# Design review: a minibinder for uroporphyrinogen-III synthase

The target is uroporphyrinogen-III synthase from Ruaniaceae, an enzyme of tetrapyrrole biosynthesis; the sequence may cover only one domain.

Target sequence: MTDLTGTTVLVPRGGAWGERVSARVRARGGTPWVVALLETTPVTGPDVVTAQRRLATGTYDWLVVTSAATVDLVRGWDLQAKVAAVGPATASTLTEAGIVVDLVPDHTYSATGLLQVWPDEPAGSSVLLLRSDLARASLADGLRERGCEVTDVIGYRTTAAPVDDTDAARIRAGHADAALVTSGSMARALAALCPAPDTVVASIGPVTTADARDAGLPVHAEASERTIDHLLDALCDAVGQAAREEQS

The starting design is a 63-residue minibinder with three helices and a C-terminal tail.

Starting sequence: MTPEEKREQAERIAEEFIKAYLRRKRGEPMPPALKAAIAGLDADQQKVYHEVVREQLGGLDEE

This is the structural model for those sequences.
Amino acid sequence: MTDLTGTTVLVPRGGAWGERVSARVRARGGTPWVVALLETTPVTGPDVVTAQRRLATGTYDWLVVTSAATVDLVRGWDLQAKVAAVGPATASTLTEAGIVVDLVPDHTYSATGLLQVWPDEPAGSSVLLLRSDLARASLADGLRERGCEVTDVIGYRTTAAPVDDTDAARIRAGHADAALVTSGSMARALAALCPAPDTVVASIGPVTTADARDAGLPVHAEASERTIDHLLDALCDAVGQAAREEQS
Amino acid sequence: MTPEEKREQAERIAEEFIKAYLRRKRGEPMPPALKAAIAGLDADQQKVYHEVVREQLGGLDEE
Repeated sequence: MTDLTGTTVLVPRGGAWGERVSARVRARGGTPWVVALLETTPVTGPDVVTAQRRLATGTYDWLVVTSAATVDLVRGWDLQAKVAAVGPATASTLTEAGIVVDLVPDHTYSATGLLQVWPDEPAGSSVLLLRSDLARASLADGLRERGCEVTDVIGYRTTAAPVDDTDAARIRAGHADAALVTSGSMARALAALCPAPDTVVASIGPVTTADARDAGLPVHAEASERTIDHLLDALCDAVGQAAREEQS
Repeated sequence: MTPEEKREQAERIAEEFIKAYLRRKRGEPMPPALKAAIAGLDADQQKVYHEVVREQLGGLDEE
């Protein structure tokens, strides 16, 4: 894999995800530069405390988990409910945490997919939806339309991460030859750092691309499918084209 | 099968799952042969399978 040779790639999230993506960048000959652009903060308010207590006493028939941050939040909680995951990556994360997953959608539309596989019986299930402050209401609304009693609780907030002055200056100066964005909030966070015009930006898909452009962030490549490998392949193509044009 | 061959099999099955998951239409069942292949993975292979799924699809859930 030589398509990213000599290319420093900003990897916008740390942790296990950042390590996995960095390995994929290195496999293509690139140099990953991990700078977390978003952070998640658990909510500690009374709604979460009540939800935790009610989960432990069997009040809810279902817990719906929408992200890895929710898995981290409920790790160690007493979960006396069936567990639904919005997608296979979230389900895999739950399984890794030792949590049995009772329901997972079988296609790419996460909220819509979960609604399509949602059991018809028993009607009137009590559902805890423990989610990000950024999540759309469509899942809660759809479950209510199916007759569920939904308790919709914000369990964590996602905000722009503090980027230290040195990294911010290097982003402005073009230390990153390329950058990855996988969500609208991530694209907005990167845009706010004013990356150098020469930085090649690769987006995970059309919604993220639209959000990035609305934030004033140019997008040079868009993944053909929503996987990390397709994102990096799109980046390889864009970086290769930019390099050939520069040398022409 | 050697341990390396078992790992490669699990990776290939995970890649097939991801392809099927991304391409599935509403109401279309997961291919039965693929479901059987996933169920047939041993415990070490299941870990590899889940690792690949998280690598490719993790953190990409809709906000």

The site spans the target's W17–R24 helix, its P88–E96 helix, the loop around D106 and the stretch from R226 to D229. The binder meets these with helix 1, helix 3 and its tail. All structures and binding effects described here come from computation, and none has been measured. Each variant is built on, and compared with, the working design, meaning the best one so far. Edits always refer to binder residues.

## The start of the tail

E11→R/G58→P/L60→E, compared with the starting design, is predicted to enhance affinity for the target greatly. The pose shifts. Binder G58 offered only a backbone hydrogen bond to target W17, whereas P58 nestles against W17, T182, I204 and I228, and its backbone bonds to R226. Binder L60 lay against target T182, I204 and T227. E60 sits elsewhere, beside G87 and A89, hydrogen bonding to the T90 side chain and the backbone of A89 and T90.

Proline thus takes over part of leucine's surface, while the carboxylate reaches the start of a target helix, where exposed backbone NH groups generally welcome negative charge. Binder R11 comes near the like-charged target R20, no obvious benefit, and binder E15 gains a salt bridge to target R24. The credit cannot be divided among the edits, and all three enter the working design.

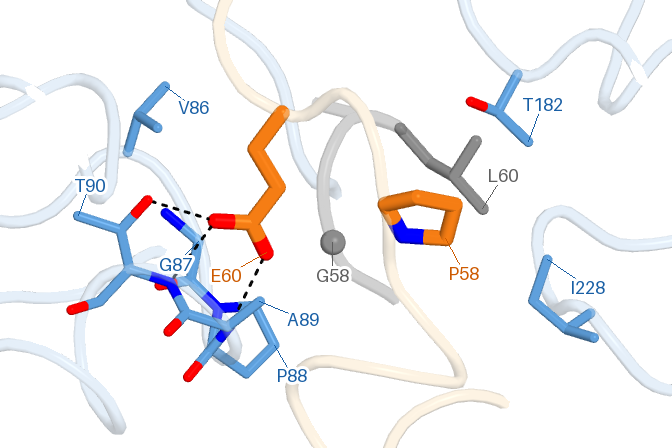
L60→E and G58→P near target A89, T90, T182 and I228, with the old binder laid onto the new pose; old side chains are gray, new ones orange and target residues blue. Each close-up shows one of several predicted models, with close polar atoms joined by dashes; only those that persist from model to model count as bonds in the text.

## Helix 3 and its junction with the tail

In this binder, E15→K/H50→L/Q56→A sharply reduces predicted binding. No reliable pose emerges, so only the earlier contacts offer clues. Lysine reverses the charge that paired binder E15 with target R24. Leucine cannot make the hydrogen bond from binder H50 to target S92, and alanine lacks the amide that lets binder Q56 engage target D229 through its side chain. Any of these could contribute, and none is kept.

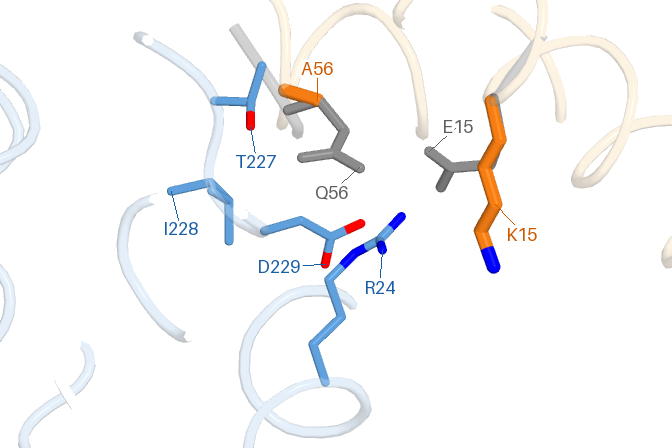
Q56→A and E15→K near target R24, I228 and D229, with the variant laid onto the earlier design's pose.

Put simply, E55→M is expected to make this binder stick far less tightly. Binder E55 forms salt bridges with target R20 and R24, while its backbone hydrogen bonds to W17. Methionine has a similar reach but no charge, and the model no longer places the binder with confidence. The arginine pair probably needs an acidic partner here, so E55 stays.

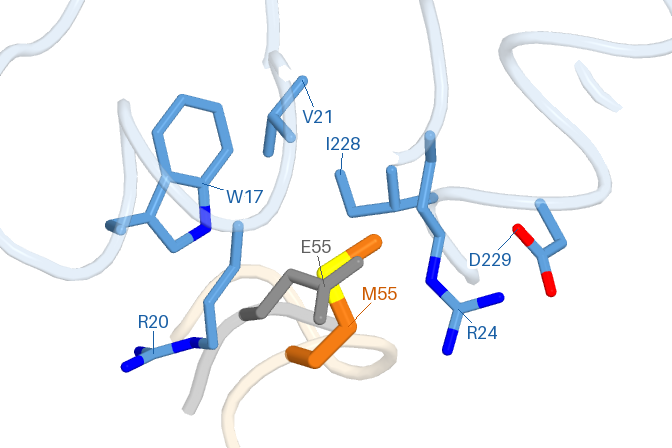
E55→M beside target W17, R20 and R24.

L57→F, where helix 3 gives way to the tail, strengthens modelled binding. Binder L57 touched only target P88. The phenyl ring keeps that contact and extends to Y109 and T227, plausibly filling the space between separate parts of the site. Binder Y21 also gains a hydrogen bond to the backbone of target T108. F57 joins the working design.

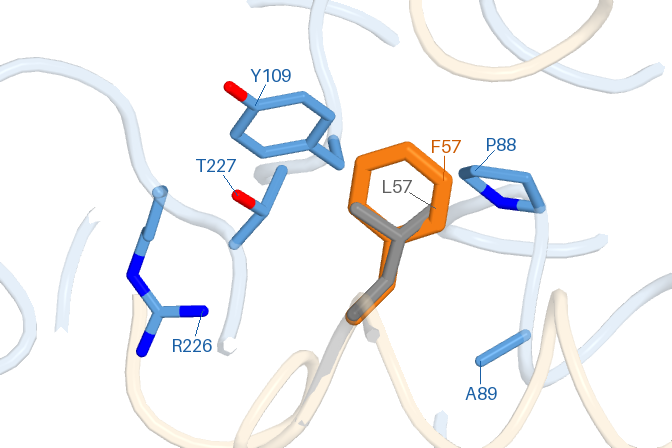
L57→F among target P88, Y109 and T227.

## The T90 helix and neighboring contacts

L22→M/R24→L/E60→D, set against this working design, is predicted to reduce affinity greatly. The variant has no dependable pose. Binder L22 had rested on target E225 and T227, and binder R24 had a salt bridge to target D106, which leucine cannot form. Aspartate keeps the charge at position 60 but shortens its reach toward A89 and T90. This variant cannot separate the effects, and it is set aside.

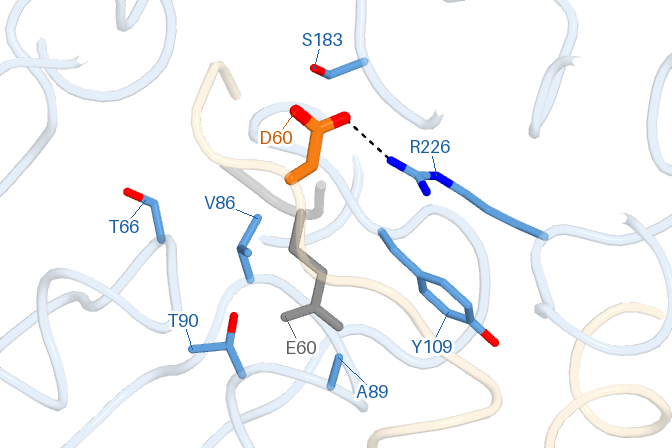
E60→D near target V86, A89 and T90.

On its own, E60→L severely reduces computed binding. Restoring the starting residue removes the side chain that hydrogen bonds to target A89 and T90, and the pose becomes uncertain. Leucine was accommodated in the starting design, but on a surface that binder P58 now partly occupies. The likely lesson is that, with the tail in its present arrangement, position 60 needs a polar group.

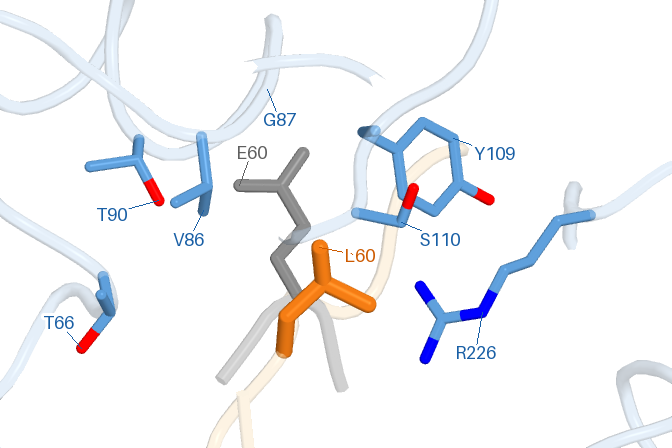
E60→L near target G87, T90 and Y109.

E15→D/H50→T/R54→H should, by prediction, make the binder stick less tightly. Binder D15 loses the salt bridge to target R24. T50 stays on the target helix, now hydrogen bonding to the backbone of S92. H54 still touches target A89 but gives up the arginine's contact with T93 and its salt bridge to E96. The lost charge pairs are a reasonable explanation, despite a new one between binder E62 and target R188. The working design is unchanged.

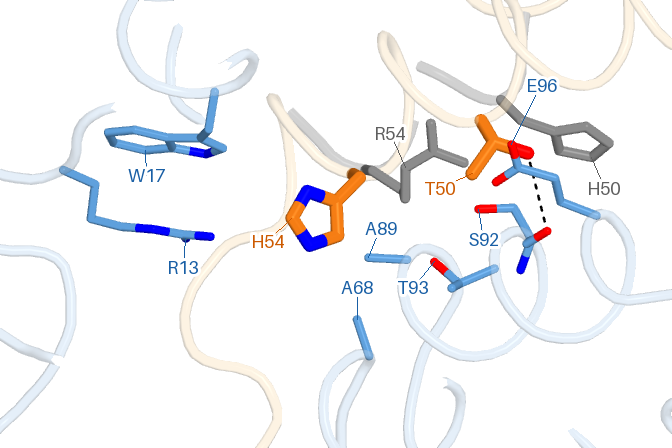
R54→H and H50→T facing target A89, S92, T93 and E96.

E60→D, this time alone, greatly weakens predicted binding. Aspartate still hydrogen bonds to target T90, but it loses the bond to the A89 backbone and lies against V86 instead of G87 and A89. Charge alone therefore seems insufficient: glutamate's extra methylene probably lets the carboxylate seat properly at the helix end. This edit could by itself account for the poor outcome of L22→M/R24→L/E60→D. E60 is retained.

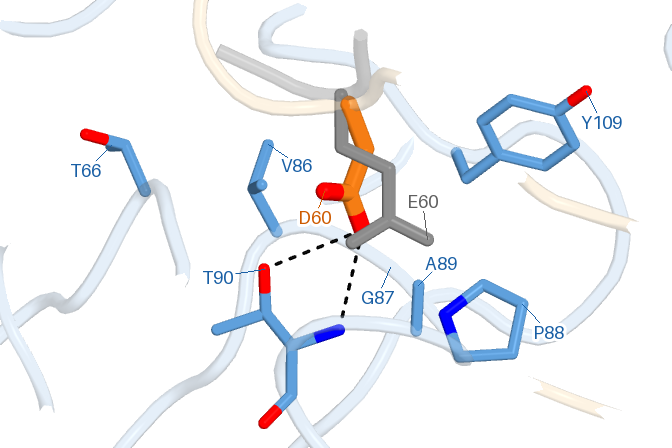
E60→D beside target V86, G87, A89 and T90.

## Helix 1, from the D106 loop to T227

R24→F, compared with the working design, is predicted to lower affinity. Binder R24 paired with target D106, bonded to its backbone and leaned on H107. Phenylalanine keeps only a nonpolar contact with D106, and nearby binder Y21 loses its contacts with D106 and H107. A ring appears to be a poor substitute for a cation against this acidic residue, even though binder R26 finds a salt bridge to target E225. The arginine stays.

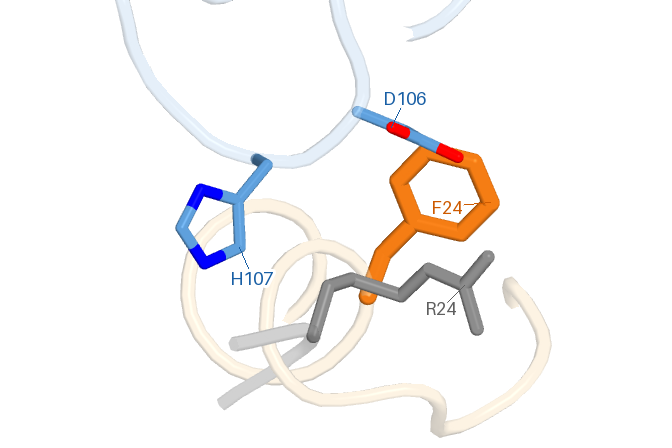
R24→F next to target D106 and H107.

In this binder, F17→Y markedly reduces modelled binding. Binder F17 rests on target P88, whereas tyrosine only grazes it. Farther away, binder P58 loses its backbone bond to target R226, and binder D61 its hydrogen bond to Y156. The added hydroxyl may be hard to accommodate in this nonpolar contact, disturbing the fit of the tail, though the contacts do not establish that. The edit is dropped.

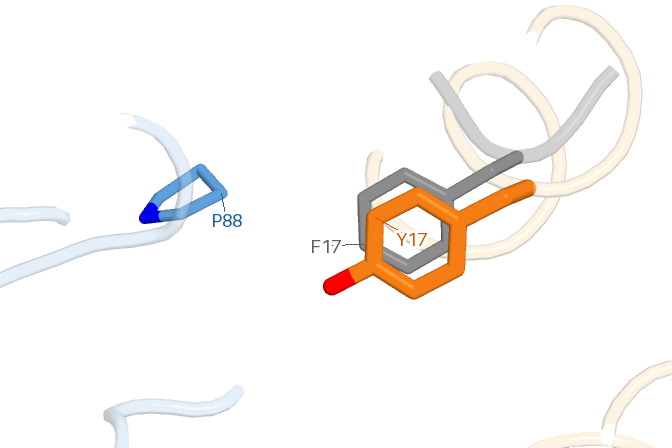
F17→Y beside target P88.

P3→E/I18→V/K35→E is expected to make the binder stick more tightly. The contacts do not explain why. Binder positions 3 and 35 have no lasting contact with the target before or after, and position 18 only brushes target T227 with either side chain. A few contacts elsewhere even disappear, including the bond from binder Y21 to the T108 backbone. An effect on the binder's own fold or overall charge is possible. All three edits are carried forward.

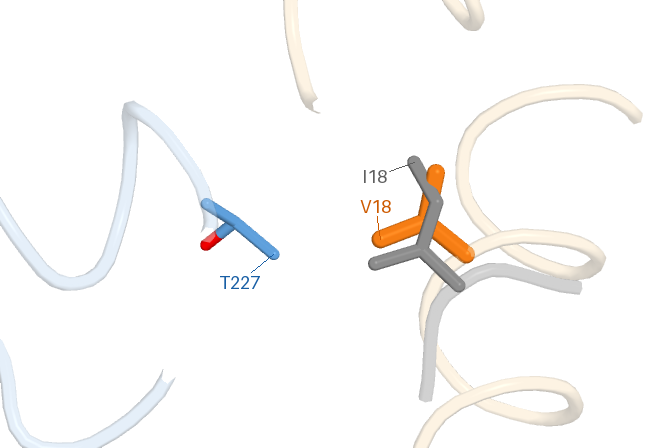
I18→V near target T227.

## Side chains facing the two target helices

R24→K/V52→Q/R54→W, spanning binder helices 1 and 3, greatly weakens computed binding. No trustworthy pose remains. Lysine preserves the charge facing target D106 but lacks arginine's broad hydrogen-bonding group. Binder V52 had only marginal contact with target R20 and R24. Tryptophan replaces the salt bridge from binder R54 to target E96 with a bulky neutral ring, which makes it a plausible but unproven cause. None of these edits is kept.

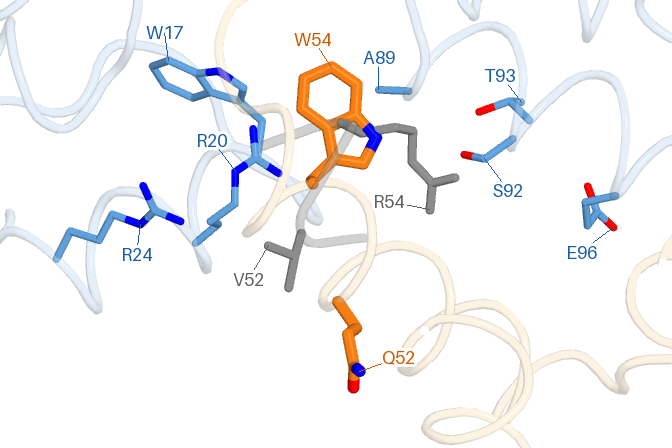
R54→W and V52→Q near target R20, R24, A89 and E96.

Q9→L/E15→D/V18→I is predicted to reduce affinity relative to the working design. Binder position 9 stays clear of the target, and I18 makes the same faint contact with T227 as valine. The shorter D15 again loses the salt bridge to target R24, while remaining near the like-charged D229. That suggests glutamate's length matters here, although the return of isoleucine may also contribute. The working design stands.

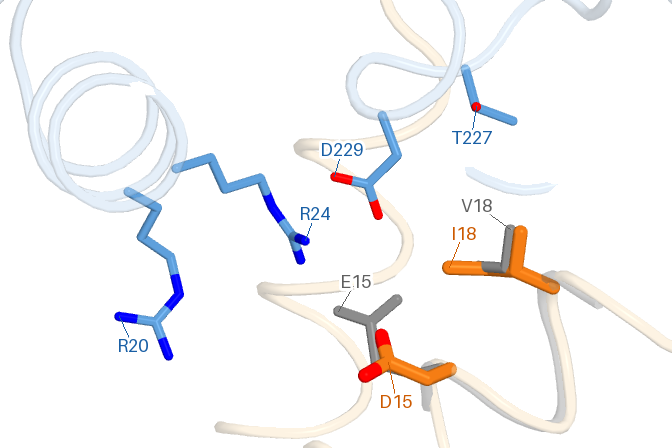
E15→D and V18→I near target R24, T227 and D229.

In this binder, H50→F leaves predicted binding about the same. Phenylalanine gives up the hydrogen bond to target S92 but covers the same surface on S92, T95 and E96. The bond therefore looks dispensable, at least when another ring supplies the packing. With no clear gain, H50 stays.

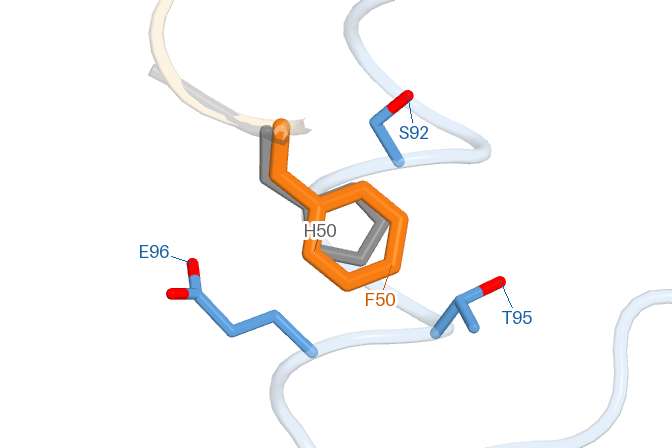
H50→F against target S92, T95 and E96.

E55→Q is expected to make the binder stick much less tightly. Glutamine keeps the backbone bond to target W17, still lies against W17, R20 and R24, and even hydrogen bonds to R24. What it cannot keep are the salt bridges to the arginines. Because the shape is nearly unchanged, this result, together with E55→M, points to negative charge as the requirement. E55 is retained.

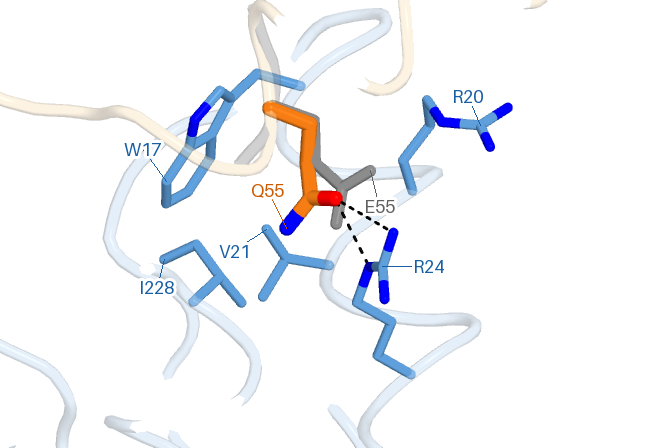
E55→Q among target W17, R20, V21 and R24.

## The resulting complex

The best design overall carries P3→E/E11→R/I18→V/K35→E/L57→F/G58→P/L60→E. It is predicted to bind far better than the starting design, and its interface is modelled with confidence.

Final sequence: MTEEEKREQARRIAEEFVKAYLRRKRGEPMPPALEAAIAGLDADQQKVYHEVVREQFPGEDEE

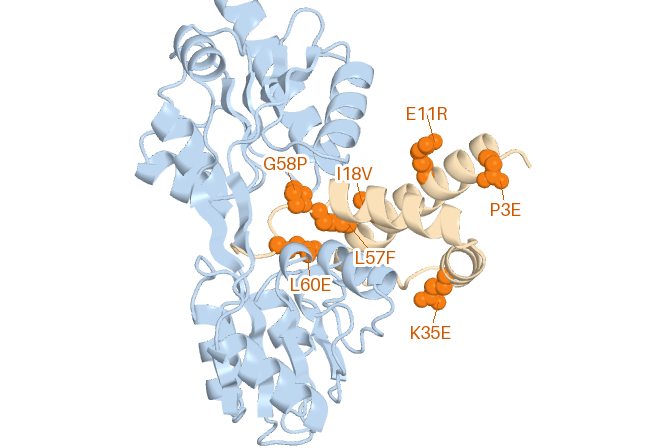
The whole final complex, with the target pale blue, the binder pale orange and side chains that differ from the start shown as orange spheres.

## What this target wants

The predictions most clearly favor glutamate at binder positions 55 and 60. E55 supplies the charge for target R20 and R24, and E60 has the length to hydrogen bond at A89 and T90. Between them, F57 spans target P88, Y109 and T227, and P58 fits among W17, T182, I204 and I228, though proline's contribution is never isolated.

On helix 1, they favor phenylalanine at 17 against target P88 and arginine at 24 against D106. Binder E15, R54 and Q56, facing target R24, E96 and D229 respectively, are worth keeping on weaker evidence, since they change only in combinations. Position 50 accepts histidine or phenylalanine.

The changes to avoid, by these predictions, are a neutral residue at 55, a shorter or nonpolar one at 60 in this pose, a hydroxyl on the ring at 17, and a nonpolar replacement for the arginine at 24.